User: The target is the copper chaperone PCu(A)C from Gammaproteobacteria: MKLKQMRLLLLSVVFFLSSCSNSNDSQIMITDINIIQPLPGKSISAGYFTLTNNTESLIEITKITSPDFESIQIHDSVLDEGIVKMQRIDSLQIKAKSRLVLENGGKHLMLIDKKNSSEMISLNFYEEEKLLISLKTNLTLRSK

The starting nanobody is: EVQLVESGGGLVQAGGSLRLSCVASGIDISSMIMAWYRQPPGNERDWVATIIGGKTAYADSVKGRFTVSRDNAKNTLYLQMNSLEPEDTATYYCWDFIFDIWGQGTLVTVSS

Predicted starting complex, target first:
């Protein structure tokens, strides 16, 4: 007549807190990536993509690196009184639950001084010192 | 809208010189990466020269004979072509890296 009910209740809580952490949904996604073949004579490429922020916070991409290029810069095309000017910017900012498109005549990457002849390149995207996304892609041929 | 318009092509004898112009509208060329290409009759379009900032690069076939430059005040890209040979006969195009746009082209014919 001395069974303590407290022992049985403590064990049942452990079985149902295993929520799945393996979601197929990435909170931060890069899609439609297109890295153009380097310019003749200059080893410079343009890069385009769509960045989707499914998180509840602002995301700021402050650095992009590649083992295949000496440096990568973020640029923007700014309209000033009907004239487009290109300028370097320090980061890409993507509001919570939104997307940012890098495209011709807008924001883009400049990938500078390709170090090798590989068609496959690797890209690493950082928020300050935190690696957010790592991906590989093939170069795209210049059309026309 | 963004446009590039080439001019200055024509008929010239071998050993002669021409200066091509590419007038840009809708963009400020001082901040752009730009190039000259040429398409010989019946052939593919070949790279000629690139300019970025104050730096230039040239195809081996034109190095020492051709000079790319720009006048930012006139929003104009130039190609100075010296010591022309019949093999330089082509339609010459200017091109903008950021917008990936081409001009209409200007024909250069070099006669022997």
């Amino acid at each position: 007549m001395k069974l303590k009910q407290m022992r049985l209740l403590l064990l049942s809580v452990v079985f149902f807190l295993s929520s799945c952490s393996n979601s197929n949904d990435s909170q931060i996604m890069i899609t439609d990536i297109n890295i153009i073949q380097p310019l003749p004579g200059k080893s410079i490429s343009a890069g385009y993509f769509t960045l989707t922020n499914n998180t509840e916070s602002l995301i700021e991409i402050t650095k992009i690196t590649s083992p295949d290029f000496e440096s990568i810069q973020i640029h923007d095309s700014v309209l000033d009184e009907g004239i487009v000017k290109m300028q370097r910017i320090d980061s890409l900012q993507i509001k919570a639950k939104s997307r940012l498109v890098l495209e011709n005549g807008g924001k883009h990457l400049m990938l500078i001084d390709k170090k090798n002849s590989s068609e496959m390149i690797s890209l690493n995207f950082y928020e300050e010192e935190k690696l957010l996304i790592s991906l590989k892609t093939n170069l795209t041929l210049r059309s026309k | 809208e963004v446009q590039l318009v080439e001019s200055g092509g024509g008929l010239v004898q071998a050993g002669g010189s021409l200066r091509l112009s590419c007038v840009a509208s809708g963009i400020d060329i001082s901040s752009m990466i730009m190039a000259w290409y040429r398409q010989p009759p019946g052939n593919e379009r070949d790279w000629v020269a690139t300019i970025i900032g104050g730096k230039t690069a040239y195809a081996d076939s034109v190095k020492g004979r051709f000079t790319v430059s720009r006048d930012n005040a006139k929003n104009t890209l130039y190609l100075q072509m010296n010591s022309l040979e019949p093999e330089d006969t082509a339609t010459y195009y200017c091109w903008d890296f950021i917008f990936d746009i081409w001009g209409q082209g200007t024909l250069v014919t070099v006669s022997s």

Advisor: Every structure described here, and every gain, loss or lack of change in binding, is a computational estimate rather than a measurement.

User: The binder's CDR3 residue Ile98 rests against target Met86 and His108. Does binding get worse or better with Ile98Leu?

Advisor: Better, the predictions say, so this mutant becomes the parent. Leu98 keeps Met86 and trades His108 for target Gly105, adding a backbone hydrogen bond there. Leucine branches farther from the backbone, which may let the loop settle closer.

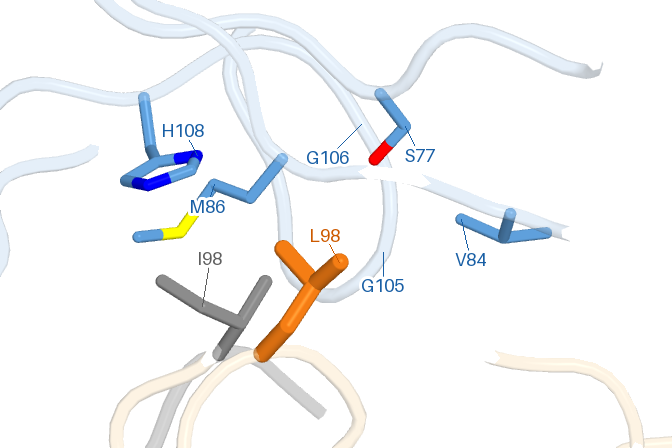
Ile98Leu near target Met86, Gly105 and His108, with the old side chain gray, the new one orange and target residues blue. Here and below, any dashes link polar atoms that lie close in one sampled model; some don't hold up in repeat predictions, and the text doesn't count them.

User: Ile27 in CDR1 grazes target Ile83 and Val84. Is it true that Ile27Pro would leave binding unaffected?

Advisor: No, predicted binding drops sharply, and no reliable pose emerges. Proline restricts the backbone and may distort the stretch where binder Gly26 and Asp28 hydrogen-bond to target Val84.

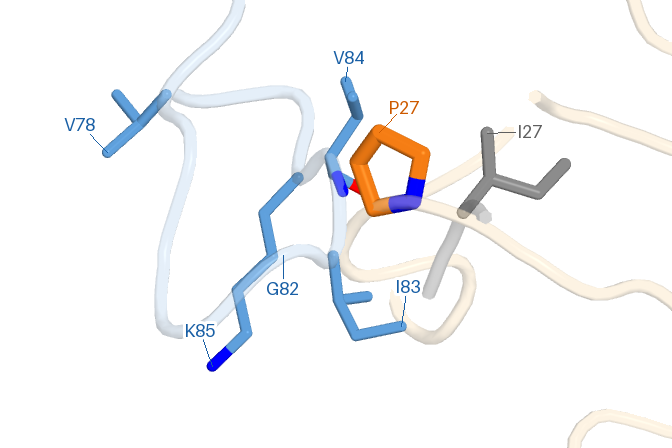
Ile27Pro laid onto the parent's pose, beside target Ile83 and Val84.

User: Phe97 in CDR3 contacts target Leu39 and Ala46. Which way does binding move with Phe97Tyr?

Advisor: No clear change is predicted, so the parent stays. Tyr97 hydrogen-bonds to target Gln37, Ala46 and Arg142, but binder Met32 loses target Val84, Lys85 and Met86. The gains and losses may cancel.

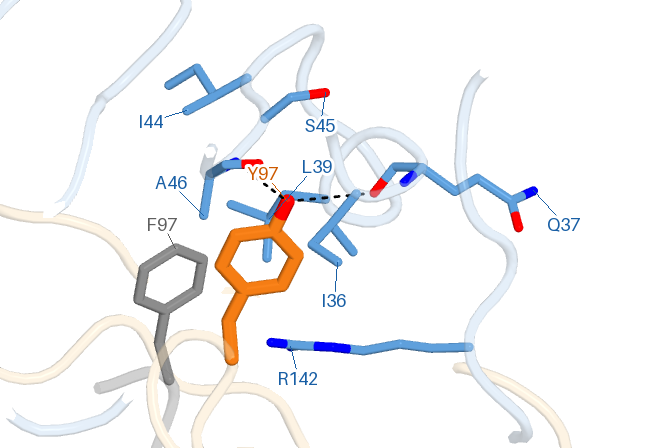
Phe97Tyr among target Gln37, Leu39, Ala46 and Arg142.

User: Asp100 in CDR3 only brushes target Asn104. Describe the change in predicted affinity from Asp100Asn.

Advisor: Predicted affinity falls steeply, and the binder cannot be placed with confidence. The mutation removes a negative charge, but so faint a contact doesn't explain the loss.

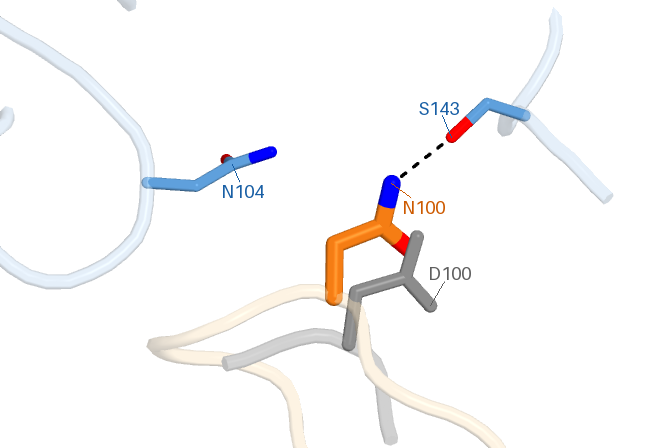
Asp100Asn near target Asn104 and Ser143.

User: Gly26 in CDR1 pairs backbones with target Val84, while Gly54 in CDR2 has no stable contact. Is binding worse or better with Gly26Arg/Gly54Asp?

Advisor: Better, as modelled, and both mutations carry forward. Arg26 keeps the same backbone bond and Asp54 finds no lasting partner, so the contacts neither explain the gain nor single out either mutation.

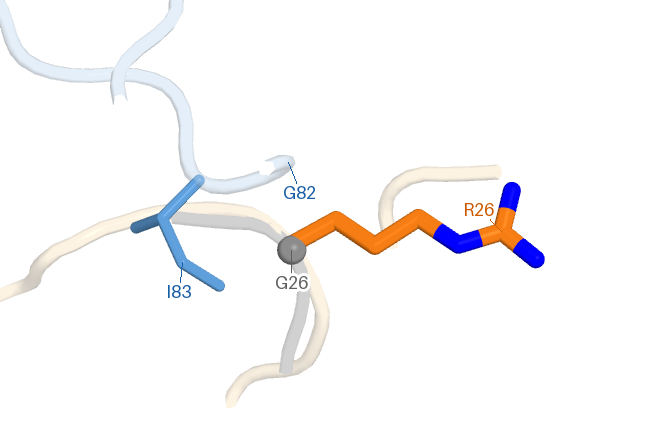
Gly26Arg beside target Gly82 and Ile83.

User: Thr56 in CDR2 skims target Lys42, and binder Asp100 skims target Asn104 and Ser143. Would Thr56Ile/Asp100Asn leave binding unaffected?

Advisor: No, binding is predicted to rise, making this the parent. Ile56 still hardly reaches Lys42, but Asn100 lies against target Arg142 and hydrogen-bonds to the Ser143 backbone. Binder Thr50 also gains a bond to target Pro40. Since Asp100Asn alone fares badly in the earlier parent, its effect seems to depend on the surrounding sequence.

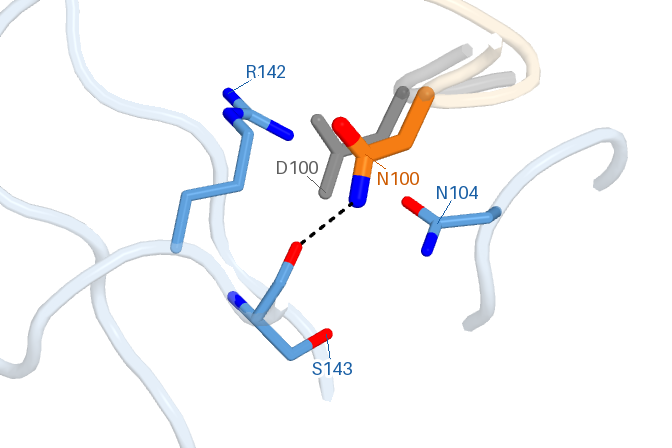
Asp100Asn with target Asn104, Arg142 and Ser143.

User: Lys55 in CDR2 makes glancing contact with target Lys42. Indicate the direction of any change in binding with Lys55Phe.

Advisor: Upward: predicted binding improves, and the mutation is kept. Phe55 settles against Lys42, while binder Phe97 exchanges target Met86 and His108 for Ile44. The ring probably suits the hydrocarbon stem of the target lysine, and removing a like charge may help.

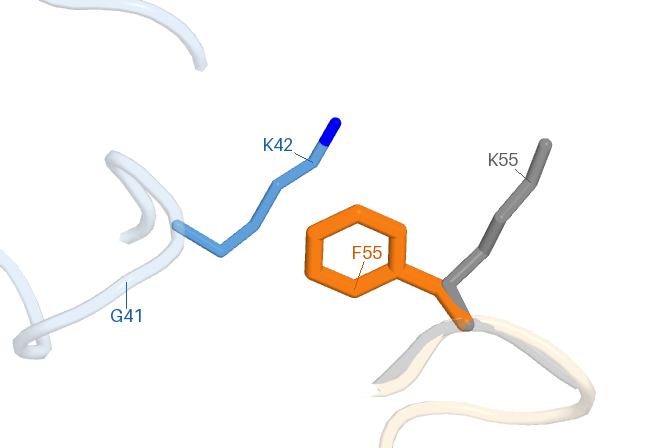
Lys55Phe beside target Gly41 and Lys42.

User: In CDR1, Ser31 hydrogen-bonds to the backbone of target Met86, and Ile33 touches target Met86 and Met110. What happens to predicted affinity with Ser31Trp/Ile33Ala?

Advisor: It falls a long way, leaving no trustworthy pose. Tryptophan replaces the bonding hydroxyl with bulk, and alanine shortens a side chain that meets the methionines. Either or both could be responsible.

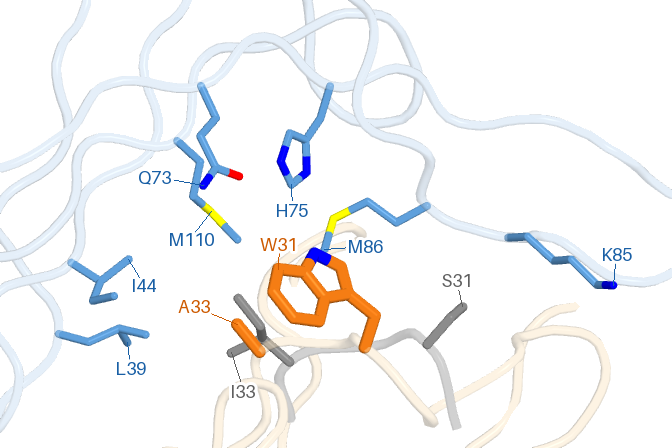
Ser31Trp/Ile33Ala near target Lys85, Met86 and Met110.

User: Gly53 in CDR2 has no consistent contact, and binder Phe97 sits among target Leu39, Ile44, Ala46 and Met110. Does Gly53Ser/Phe97Tyr make binding worse or better?

Advisor: Much worse, by prediction. Ser53 remains unengaged, while Tyr97 hydrogen-bonds to target Ile44, Ala46 and Arg142. Binder Trp95 loses Arg142, and binder Leu98 loses its bond to target Gly105, suggesting that CDR3 is displaced.

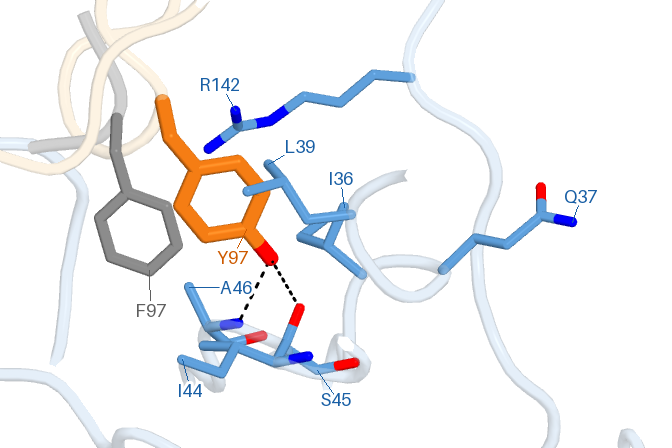
Phe97Tyr among target Ile44, Ala46 and Arg142.

User: With binder Phe97 in that same hydrophobic patch, is it true that Phe97Tyr alone would leave binding unaffected?

Advisor: No, computed binding drops heavily. Tyr97 bonds to target Ala46 and Arg142, and binder Trp95 and Leu98 suffer the same losses, so the damage doesn't require Ser53. Though tolerated in an earlier parent, the hydroxyl here apparently finds partners at its neighbours' expense.

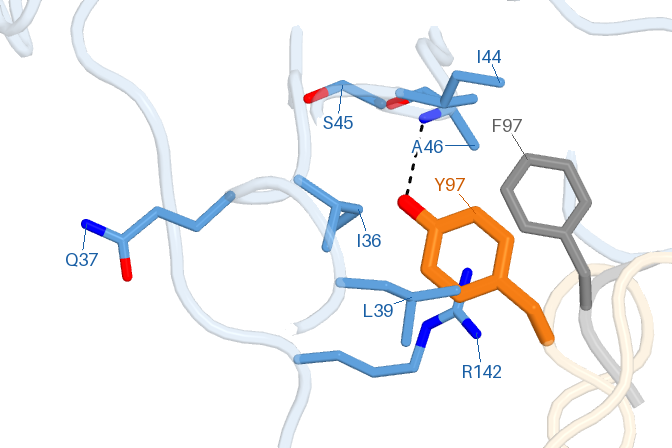
Phe97Tyr with target Ile36, Leu39, Ala46 and Arg142.

User: Thr50 in CDR2 hydrogen-bonds to the backbone of target Pro40. In which direction, if any, does Thr50Ser move binding?

Advisor: Downward: modelled binding weakens. Ser50 loses the bond and merely grazes Pro40. Threonine's methyl group probably helps hold the hydroxyl in position.

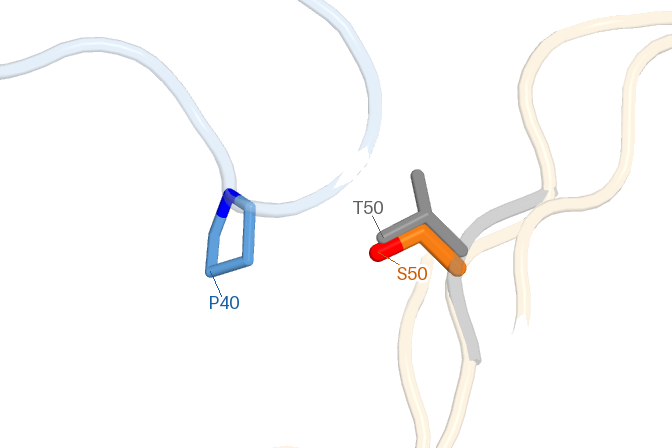
Thr50Ser beside target Pro40.

User: Met32 in CDR1 lies against target Lys85 and Met86. Describe how predicted affinity responds to Met32Val.

Advisor: It holds about steady, and the parent keeps methionine. The shorter Val32 makes no persistent contact, but binder Phe97 picks up Met86, which may compensate.

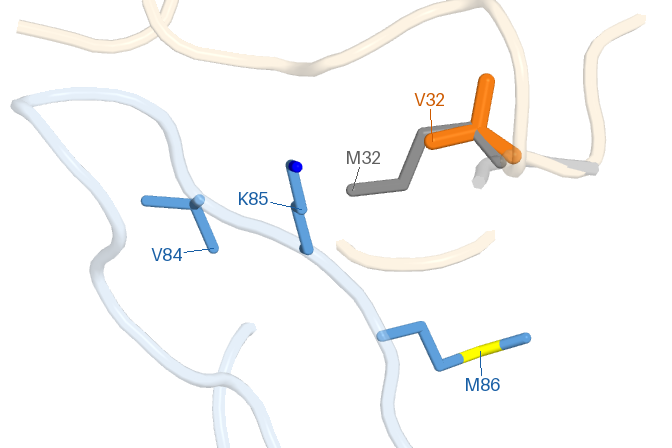
Met32Val near target Val84, Lys85 and Met86.

User: Ile52 in CDR2 leans on target Lys42, and binder Phe97 still meets target Leu39, Ile44, Ala46 and Met110. Is binding worse or better with Ile52Gly/Phe97Tyr?

Advisor: Better, according to the predictions, and this becomes the parent. Gly52 loses Lys42, and binder Thr50 gives up its hydrogen bond, but binder Phe55 gains target Ile44. Tyr97 now nestles among target Ala46, Met86, His108 and Met110, hydrogen-bonding to His108, while binder Leu98 keeps its backbone bond. Since tyrosine alone does so poorly in the same parent, removing the side chain at 52 may let the binder reseat and accommodate it. Ile52Gly might also help independently.

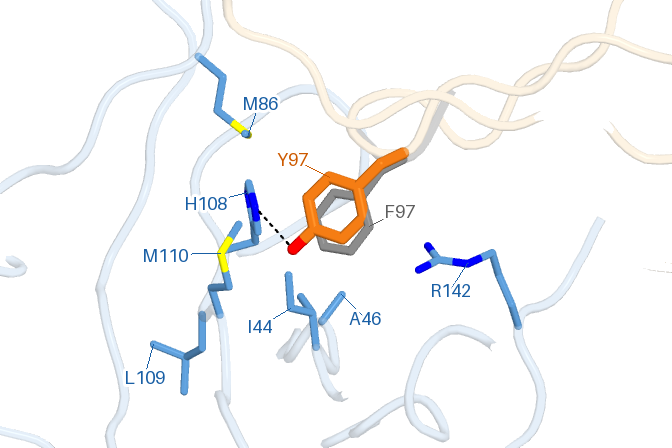
Phe97Tyr among target Ala46, Met86, His108 and Met110.

User: Binder Arg26 now bonds to the backbones of target Gly82 and Val84, and binder Asn100 engages target Arg142 and Ser143. Would Arg26Gly/Asn100Asp leave binding unaffected?

Advisor: No, a large drop is expected. Gly26 keeps Val84 and Asp100 keeps Arg142, but the hydrogen bonds to Gly82 and Ser143 disappear. Those losses plausibly matter, though their shares can't be separated.

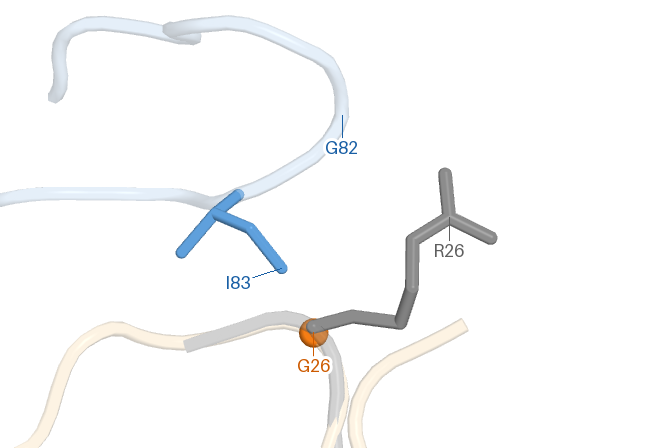
Arg26Gly beside target Gly82 and Ile83.

User: Binder Phe55 covers target Lys42 and Ile44, and Phe99 in CDR3 contacts target Val84 and Gly105. Which way does binding go with Phe55Tyr/Phe99His?

Advisor: Downward: predicted binding deteriorates greatly. Tyr55 retains both contacts, while His99 keeps Val84 but trades Gly105 for a hydrogen bond to target Ser77. Binder Arg26, Trp95 and Tyr97 lose target Gly82, Arg142 and Met86, respectively. More polar rings may fit these surfaces poorly, but neither mutation can be blamed alone.

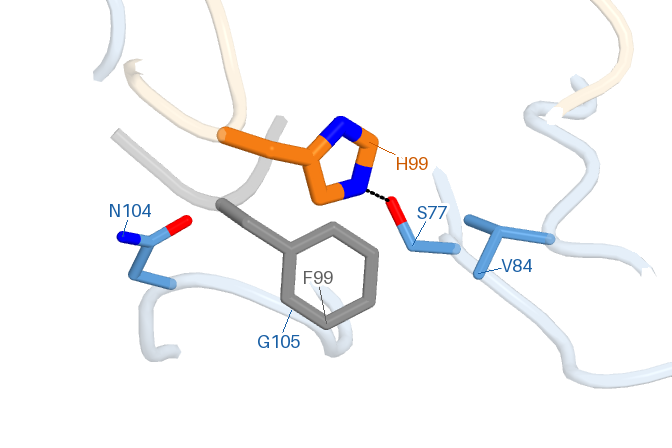
Phe99His near target Ser77, Val84 and Gly105.

User: Which design comes out best, and what does this target want from a binder?

Advisor: The best carries Gly26Arg/Ile52Gly/Gly54Asp/Lys55Phe/Thr56Ile/Phe97Tyr/Ile98Leu/Asp100Asn. Its interface is confidently modelled, and it is predicted to bind far better than the starting nanobody.

Its sequence is: EVQLVESGGGLVQAGGSLRLSCVASRIDISSMIMAWYRQPPGNERDWVATIGGDFIAYADSVKGRFTVSRDNAKNTLYLQMNSLEPEDTATYYCWDYLFNIWGQGTLVTVSS

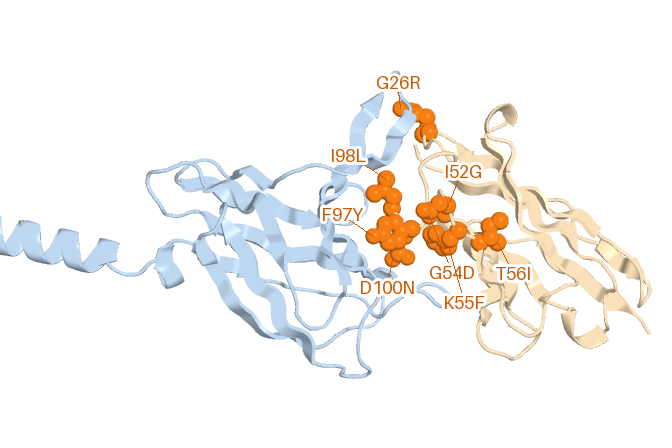
The final complex, with the target pale blue, the binder pale orange and side chains that differ from the start as orange spheres.

The predictions favor a CDR1 that follows the target's Val84 to Met86 strand, with backbone bonds from binder positions 26 and 28 and a small hydroxyl side chain at 31. Binder Arg26 adds a bond to target Gly82, and binder Asp28 a salt bridge to target Lys85.

In CDR3, they favor mostly hydrophobic side chains: Trp95 on target Leu39 and Arg142, Leu98 on target Met86 and Gly105, and Phe99 on target Val84. Its polar choices depend on context, with Tyr97 bonding to target His108 when binder Gly52 is present, and Asn100 bonding to target Ser143 in the later designs. Two aromatic binder residues, framework Trp47 and CDR2 Phe55, cover the target's Pro40 to Ile44 stretch.

The predictions disfavor binder Pro27, Ser50 where threonine supplies a hydrogen bond, and the pairs Trp31 with Ala33, Gly26 with Asp100, and Tyr55 with His99. New hydrogen bonds appear most useful when the neighbouring CDR3 contacts survive.